A nanobody against a DUF4019 domain

A protein surface that mixes oily and charged side chains poses a chemical problem. Covering the oily parts pays off only if the shapes match, while any polar group stripped of water needs a new partner. Here a nanobody meets such a surface on a DUF4019 domain-containing protein from Gammaproteobacteria. All structures and binding outcomes below are computed predictions, and none comes from an assay.

The target: MKKLILILSLCISSVAWANPMSGSSAAQEWLNIIDAGQYGESWQKAGSFFKSQLSQNKWESILKGIRIPLGKVTSRAELSAKKYSTLPGVPDGKYLVIQFKTEFQNKKSSTETLTLSKNSGQWLPVGYFIN

The starting nanobody: QVQLVESGGGLAKPGGSLRLSCVATGTGGITIVMGWYRQAPGKDRELVAEITTTGLTRYADSVKGRFTISRDDAKNAVYLQMSDLKSEDTAVYYCNIISMRPDEDVAFFFGYWGQGTRVTVSS

In silico complex, binder last:
Amino acid sequence: MKKLILILSLCISSVAWANPMSGSSAAQEWLNIIDAGQYGESWQKAGSFFKSQLSQNKWESILKGIRIPLGKVTSRAELSAKKYSTLPGVPDGKYLVIQFKTEFQNKKSSTETLTLSKNSGQWLPVGYFIN
Amino acid sequence: QVQLVESGGGLAKPGGSLRLSCVATGTGGITIVMGWYRQAPGKDRELVAEITTTGLTRYADSVKGRFTISRDDAKNAVYLQMSDLKSEDTAVYYCNIISMRPDEDVAFFFGYWGQGTRVTVSS
């Protein structure tokens, strides 16, 4: 009985790990990695479609070119979150597009757009852009 | 449909120069990164040079000081000026771009590859 309970506890822990974060929470966690300058880690934690389109080194070059000139984030607020089952040019699936109103030290008005995919069973980033 | 048209390859002698061009059409959006890769026979494809929308460049160590990448956003084109060519520069050179579609408010990165242009450097 105690050994069976321990096995069930490990399985419950595994199921808890299989409970994916909400799309908004996944987005915030990923953006925190980028805000910390951990650009390689942000690629490692991205979804498979993202990784299939660009290498880690290329992603780091993109983020260095975009984020370093902007400076640190001084505020970020979610503007919208829209779900899609189809998007042009990609396989049908479950997508979430979240937009943030973001202020940086060197740019007071920006929109961050983050696309996540749930095709793996978790919301994982598959695209990111700053206007 | 997205098309990448490379040109400017060919035969050169050591110490010579070539200029590669790649024009991308049909992307429908913003081209974030443009670059050149090469693949010599029996080797893996490797980065040669790349350039971002902000003009940030990256070069393979083997080509620094000899090759120069540039972009023309009005033409959606990327160029590689190759100078002081060496036999080890012999390869098929591939244009690569990363673009994004702005017209749907969706941040999706799409990678596209050209068909390649051959560069042969022989004495």

Residues are numbered sequentially along each chain, without an antibody numbering scheme. Each trial alters the reference, meaning the best design so far. The starting nanobody has no reliable modelled pose, so its contacts are unknown.

The first trial puts asparagine in place of Phe109 in the binder's CDR3 loop. The change is predicted to weaken binding. No dependable pose emerges, so any cost of losing the aromatic ring is conjecture.

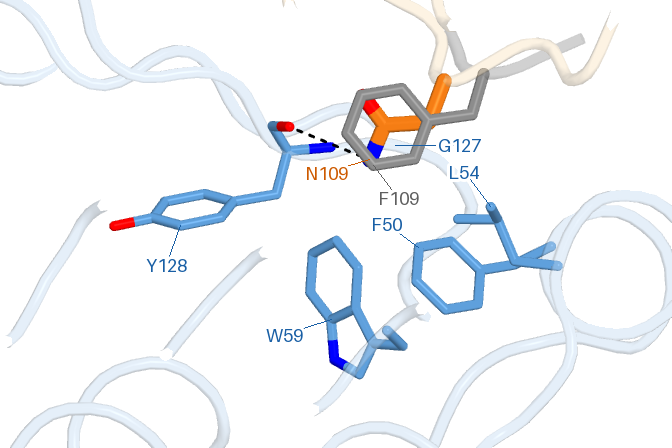
Asparagine in place of Phe109 near the target's Phe50, Leu54 and Trp59, with the old side chain gray, the new one orange and target residues blue. Throughout, dashed lines are the polar contacts of just the one model drawn; the text goes by what most predictions agree on, which may be fewer bonds.

Next come glutamine in place of Leu56 in CDR2 and aspartate in place of Glu104 in CDR3. Together they are predicted to weaken binding. One adds polarity and the other shortens an acid, but the placement stays too uncertain to say which matters.

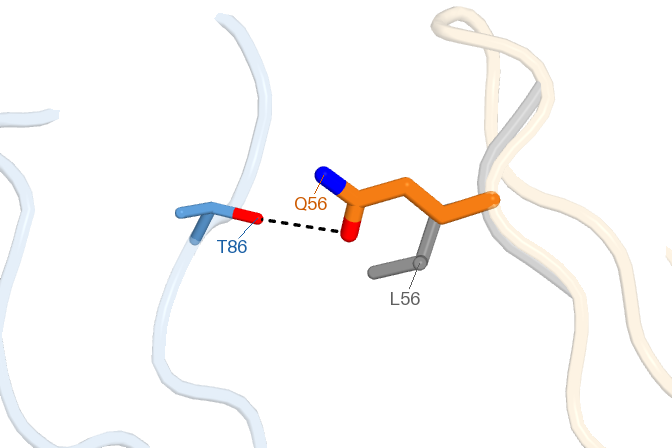
Glutamine in place of Leu56 near the target's Thr86, with the old binder laid onto the new pose.

With serine in place of Asn96 in CDR3, predicted binding weakens. Serine has less reach for hydrogen bonding, though no trustworthy pose supports that explanation.

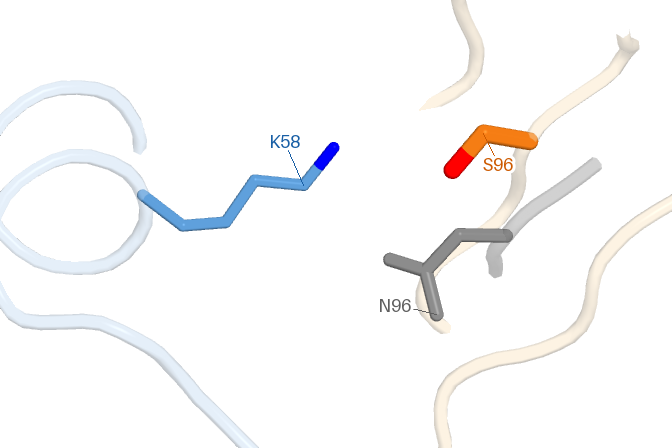
Serine in place of Asn96, with the target's Lys58.

Glutamate in place of Ala107 brings charge and bulk to CDR3. This is predicted to weaken binding, and the pose remains unresolved.

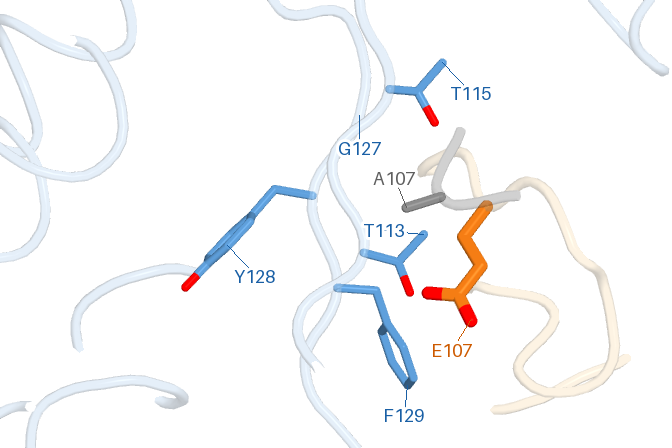
Glutamate in place of Ala107, with the target's Thr113, Tyr128 and Phe129.

The next trial combines glycine in place of Val33 in CDR1, glycine in place of Asp105 and asparagine in place of Phe109. Binding is predicted to weaken, again without a settled pose. Glycines may loosen the loops, but the starting design remains the reference.

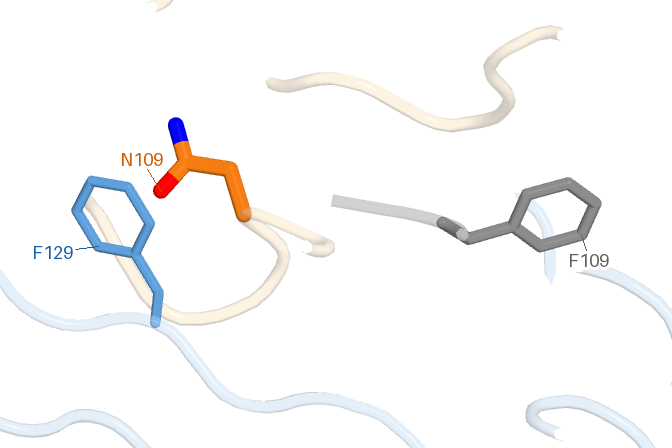
Asparagine in place of Phe109 near the target's Phe129, with the old binder laid onto the new pose.

Methionine in place of Phe108 swaps a rigid CDR3 ring for a flexible chain. It is predicted to strengthen binding and becomes the reference. A credible pose appears, with Met108 against the target's Phe49, Val90, Thr115 and Val126. Methionine probably adapts to this largely hydrophobic patch more easily than the ring does.

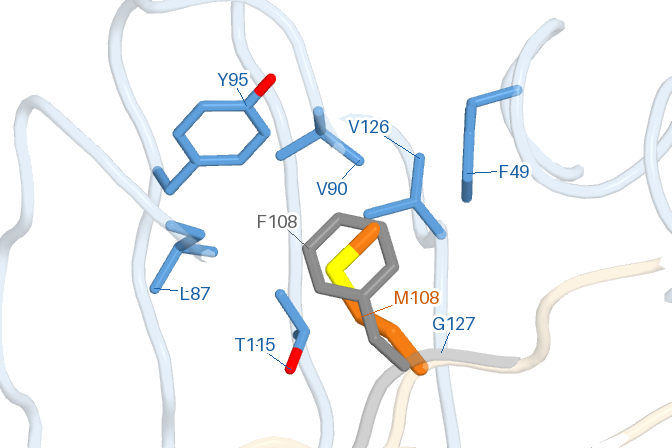
Methionine in place of Phe108 among the target's Phe49, Val90, Thr115 and Val126.

Leucine then goes in place of Asp103, a CDR3 residue with no consistent target contact. The change is predicted to weaken binding greatly and is dropped. The pose becomes unreliable, which the contacts do not explain.

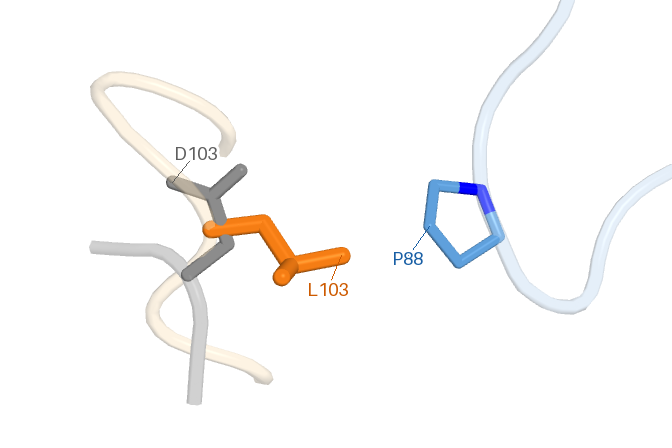
Leucine in place of Asp103, with the target's Pro88.

The following trial puts arginine in place of Met100, which rests on the target's Phe129, and alanine in place of Val106, which rests on its Leu87. The pair is predicted to strengthen binding greatly, and both enter the reference. Arg100 finds no regular partner, while Ala106 keeps Leu87 and adds a backbone hydrogen bond to the target's Thr115. The binder's Thr54 and Arg101 reach the target's Gly65 and Gly89, although Asn96 loses a hydrogen bond to the target's Lys58 and Phe109 leaves its Leu54 and Trp59. A smaller residue at 106 may let the backbone approach, but neither change is tested alone.

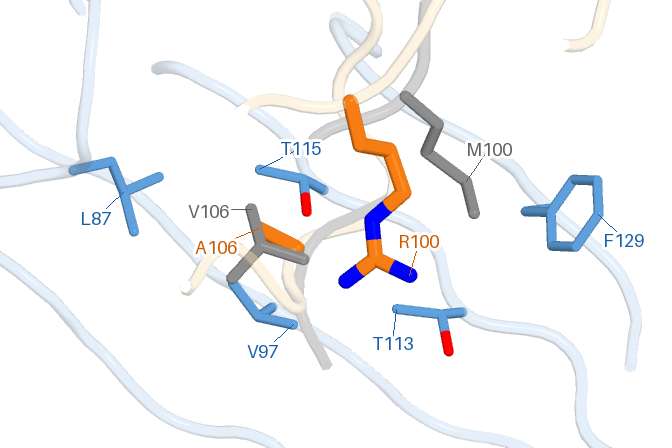
Alanine in place of Val106 and arginine in place of Met100, with the target's Leu87, Thr115 and Phe129.

Tyrosine goes in place of Ala107, which touches the target's Thr113, Tyr128 and Phe129 and forms a backbone-to-backbone hydrogen bond with Tyr128. Predicted binding weakens sharply, and no firm pose survives. The ring may be hard to accommodate in this version of the loop.

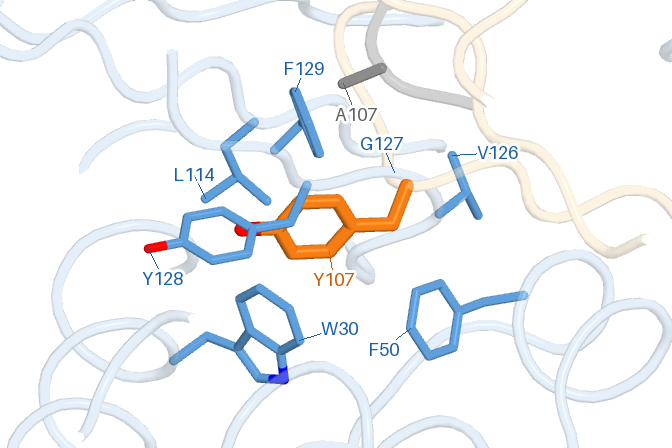
Tyrosine in place of Ala107 near the target's Tyr128 and Phe129, with the variant laid onto the earlier pose.

Another trial uses tyrosine in place of Asp103, which grazes the target's Pro88, arginine in place of Ala106, on its Leu87 and Thr115, and leucine in place of Met108, in the patch around its Phe49. The set is predicted to weaken binding greatly. Tyr103 lies on Pro88 and Arg106 adds the target's Tyr84, but Leu108 misses its Val90, and the binder's Ile30 and Arg101 lose contacts. Branched leucine may fit less well, though the blame cannot be divided.

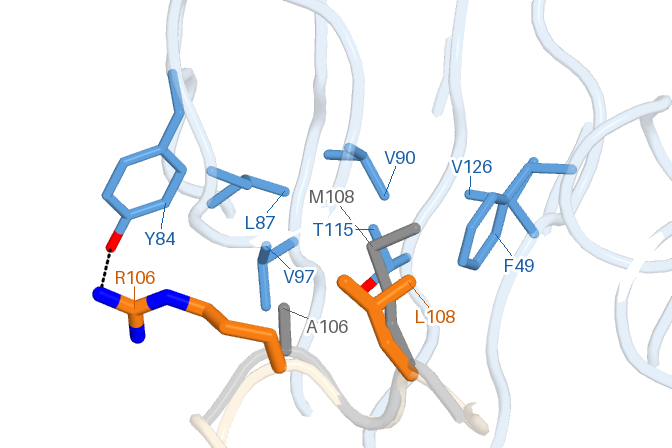
Leucine in place of Met108 and arginine in place of Ala106, with the target's Phe49, Tyr84, Leu87 and Val90.

Next are glycine in place of Thr52, a CDR2 residue against the target's Ser61 and Ile62, and valine in place of Met108 in the hydrophobic patch. A large weakening of binding is predicted, with no reliable pose. Both side chains shrink, plausibly leaving gaps.

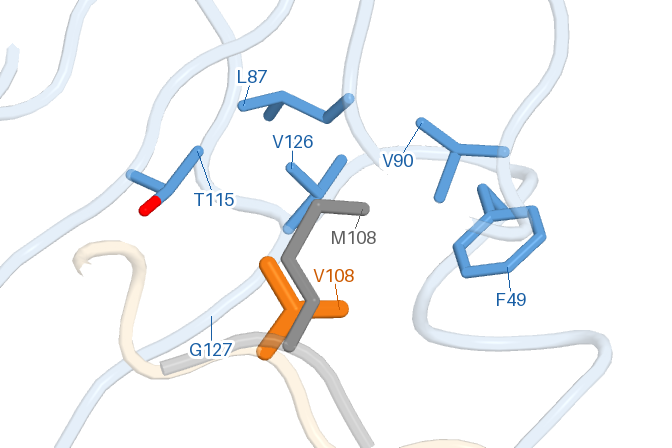
Valine in place of Met108, with the target's Phe49, Val90 and Val126.

Histidine in place of Thr54, which sits on the target's Gly65, comes with lysine in place of Phe109, now on its Phe129. These are predicted to weaken binding severely, and the placement turns uncertain. Histidine could crowd the target's helix, or lysine could bring charge into oily surroundings.

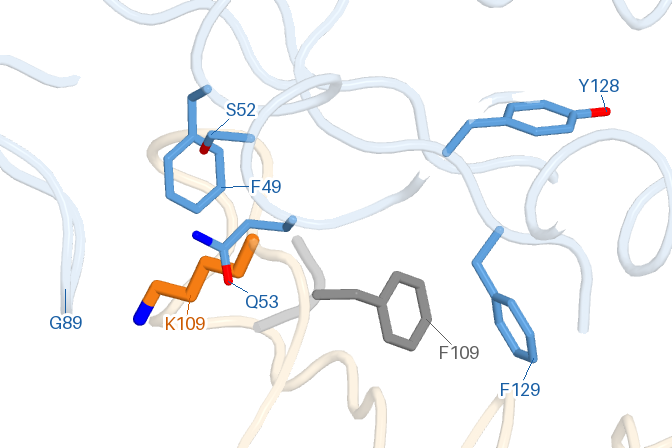
Lysine in place of Phe109 near the target's Phe49, Gln53 and Phe129, with the variant laid onto the earlier pose.

The next changes are phenylalanine in place of Ile30, a CDR1 residue on the target's Phe129, and glutamine in place of Arg58, a CDR2 residue brushing its Asn57 and Ser61. Binding is predicted to weaken. Phe30 keeps Phe129, but Gln58 has no lasting contact. Despite gains elsewhere, the binder's Val33, Tyr37 and Thr52 lose the target's Ile62, Lys58 and Ser61, suggesting a poorer seat on that helix.

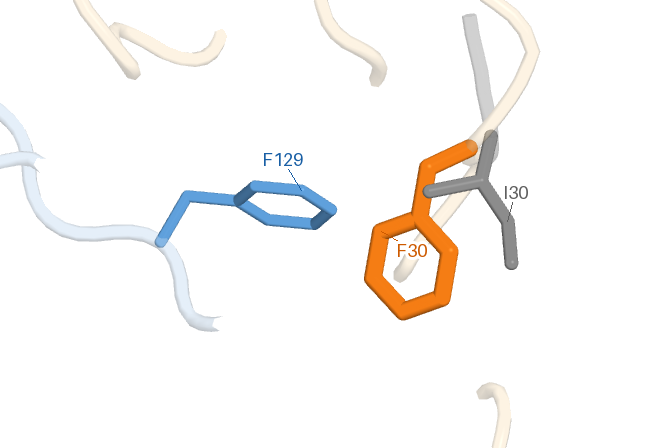
Phenylalanine in place of Ile30, with the target's Phe129.

A further trial puts valine in place of Ile98, on the target's Leu54 and Lys58, isoleucine in place of Arg101, on its Pro88 and Gly89, and leucine in place of Ala107, beside its Tyr128. They are predicted to weaken binding greatly and leave no dependable pose. Disturbing CDR3 at several contact points may be too much, and the reference stays as it is.

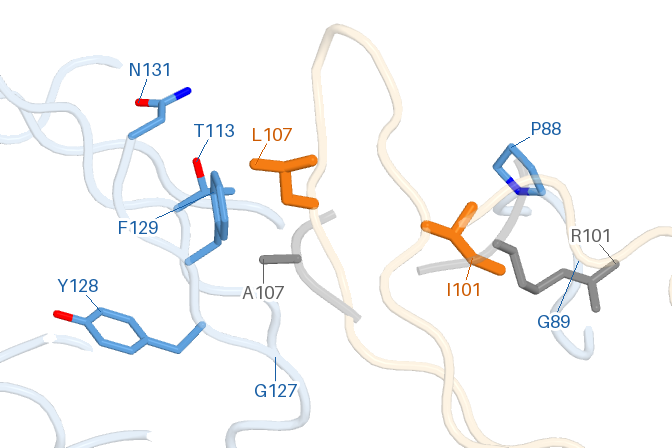
Leucine in place of Ala107 and isoleucine in place of Arg101, with the target's Pro88, Gly89, Tyr128 and Phe129.

Leucine in place of Asp103, near the target's Pro88, and tyrosine in place of Ala107, beside its Tyr128, now join aspartate in place of Gly111, whose backbone hydrogen-bonds to the target's Gln53. The combination is predicted to strengthen binding greatly and becomes the reference. Leu103 rests on Pro88, Tyr107 lies against the target's Thr113 and Phe129, and Asp111 keeps its bond while also packing against Gln53. The backbone bonds from positions 106 and 107 disappear, but the binder's Asn96 regains the target's Lys58, Arg100 reaches its Phe129 and Glu104 meets its Tyr84. Since Leu103 and Tyr107 each fared badly alone, the loop probably rearranges as a unit. Asp111 may enable this, but no trial isolates it.

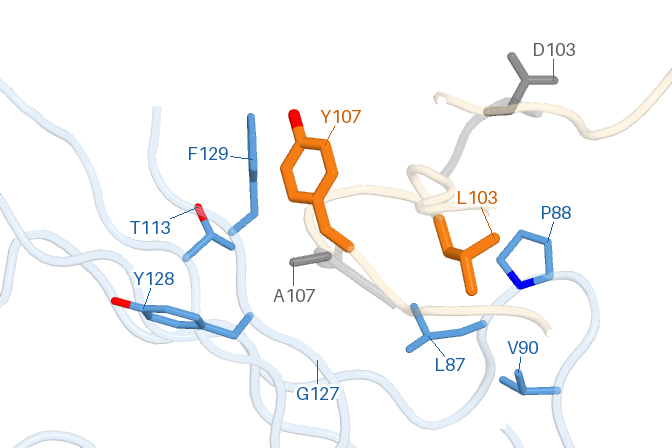
Tyrosine in place of Ala107 and leucine in place of Asp103, with the target's Pro88, Thr113 and Phe129.

Arginine goes in place of Ile30, which by now has no regular target contact. Predicted binding is essentially unchanged, so isoleucine stays. Arginine finds no partner either and presumably faces water.

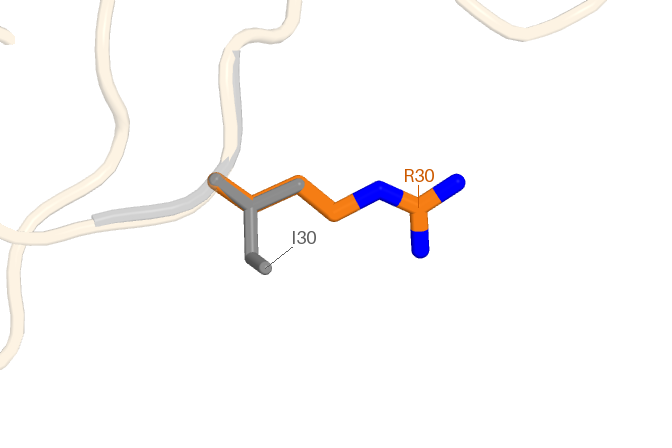
Arginine in place of Ile30, with no target residue close enough to draw.

Serine in place of Thr53 removes a methyl group from a CDR2 residue with no persistent target contact. It is predicted to strengthen binding and is kept. Serine makes no steady contact either, so the interface offers no direct explanation.

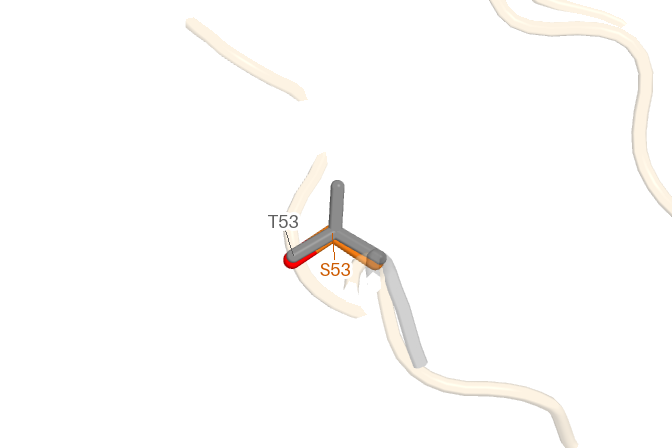
Serine in place of Thr53, with no target residue close enough to draw.

That design is the best overall, with a confidently modelled interface and far stronger predicted binding than the start. It carries Ser53, Arg100, Leu103, Ala106, Tyr107, Met108 and Asp111.

The final nanobody: QVQLVESGGGLAKPGGSLRLSCVATGTGGITIVMGWYRQAPGKDRELVAEITSTGLTRYADSVKGRFTISRDDAKNAVYLQMSDLKSEDTAVYYCNIISRRPLEDAYMFFDYWGQGTRVTVSS

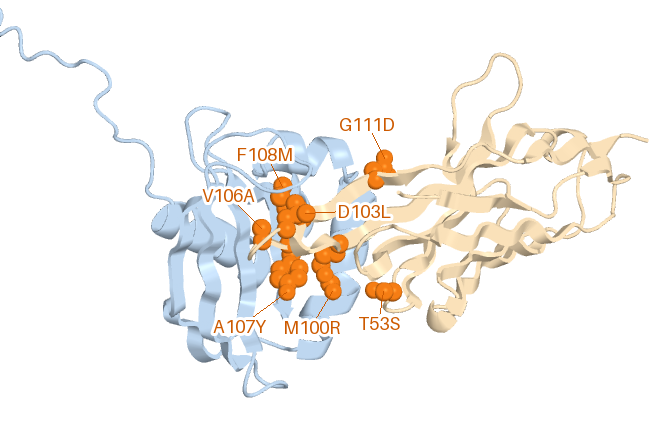
The final complex, with the target pale blue, the binder pale orange and side chains that differ from the start as orange spheres.

The predictions favor a CDR3 that covers the target's hydrophobic surface. Flexible Met108 and aromatic Phe110 share the target's Phe49 and Val90, while Phe109 covers its Phe50, Leu54 and Trp59. Small Ala106 sits on the target's Leu87, with Leu103 on its Pro88 and Tyr107 on its Phe129. Those last two binder residues are favored only as a set with Asp111.

Around this core, the modelled interface gives polar groups partners. The target's Lys58 takes a salt bridge from Glu50 and hydrogen bonds from Tyr37 and Asn96, while Asp105 pairs with the target's Lys82 and Tyr84. The binder's Val33, Thr52, Thr54 and Leu56 line the helix running from Lys58 to Gly65. The predictions disfavor polar replacements for Phe109 and, on evidence from combined changes only, branched residues at 108. They also argue against enlarging position 107 on its own, or dismissing a change before trying it with its neighbours.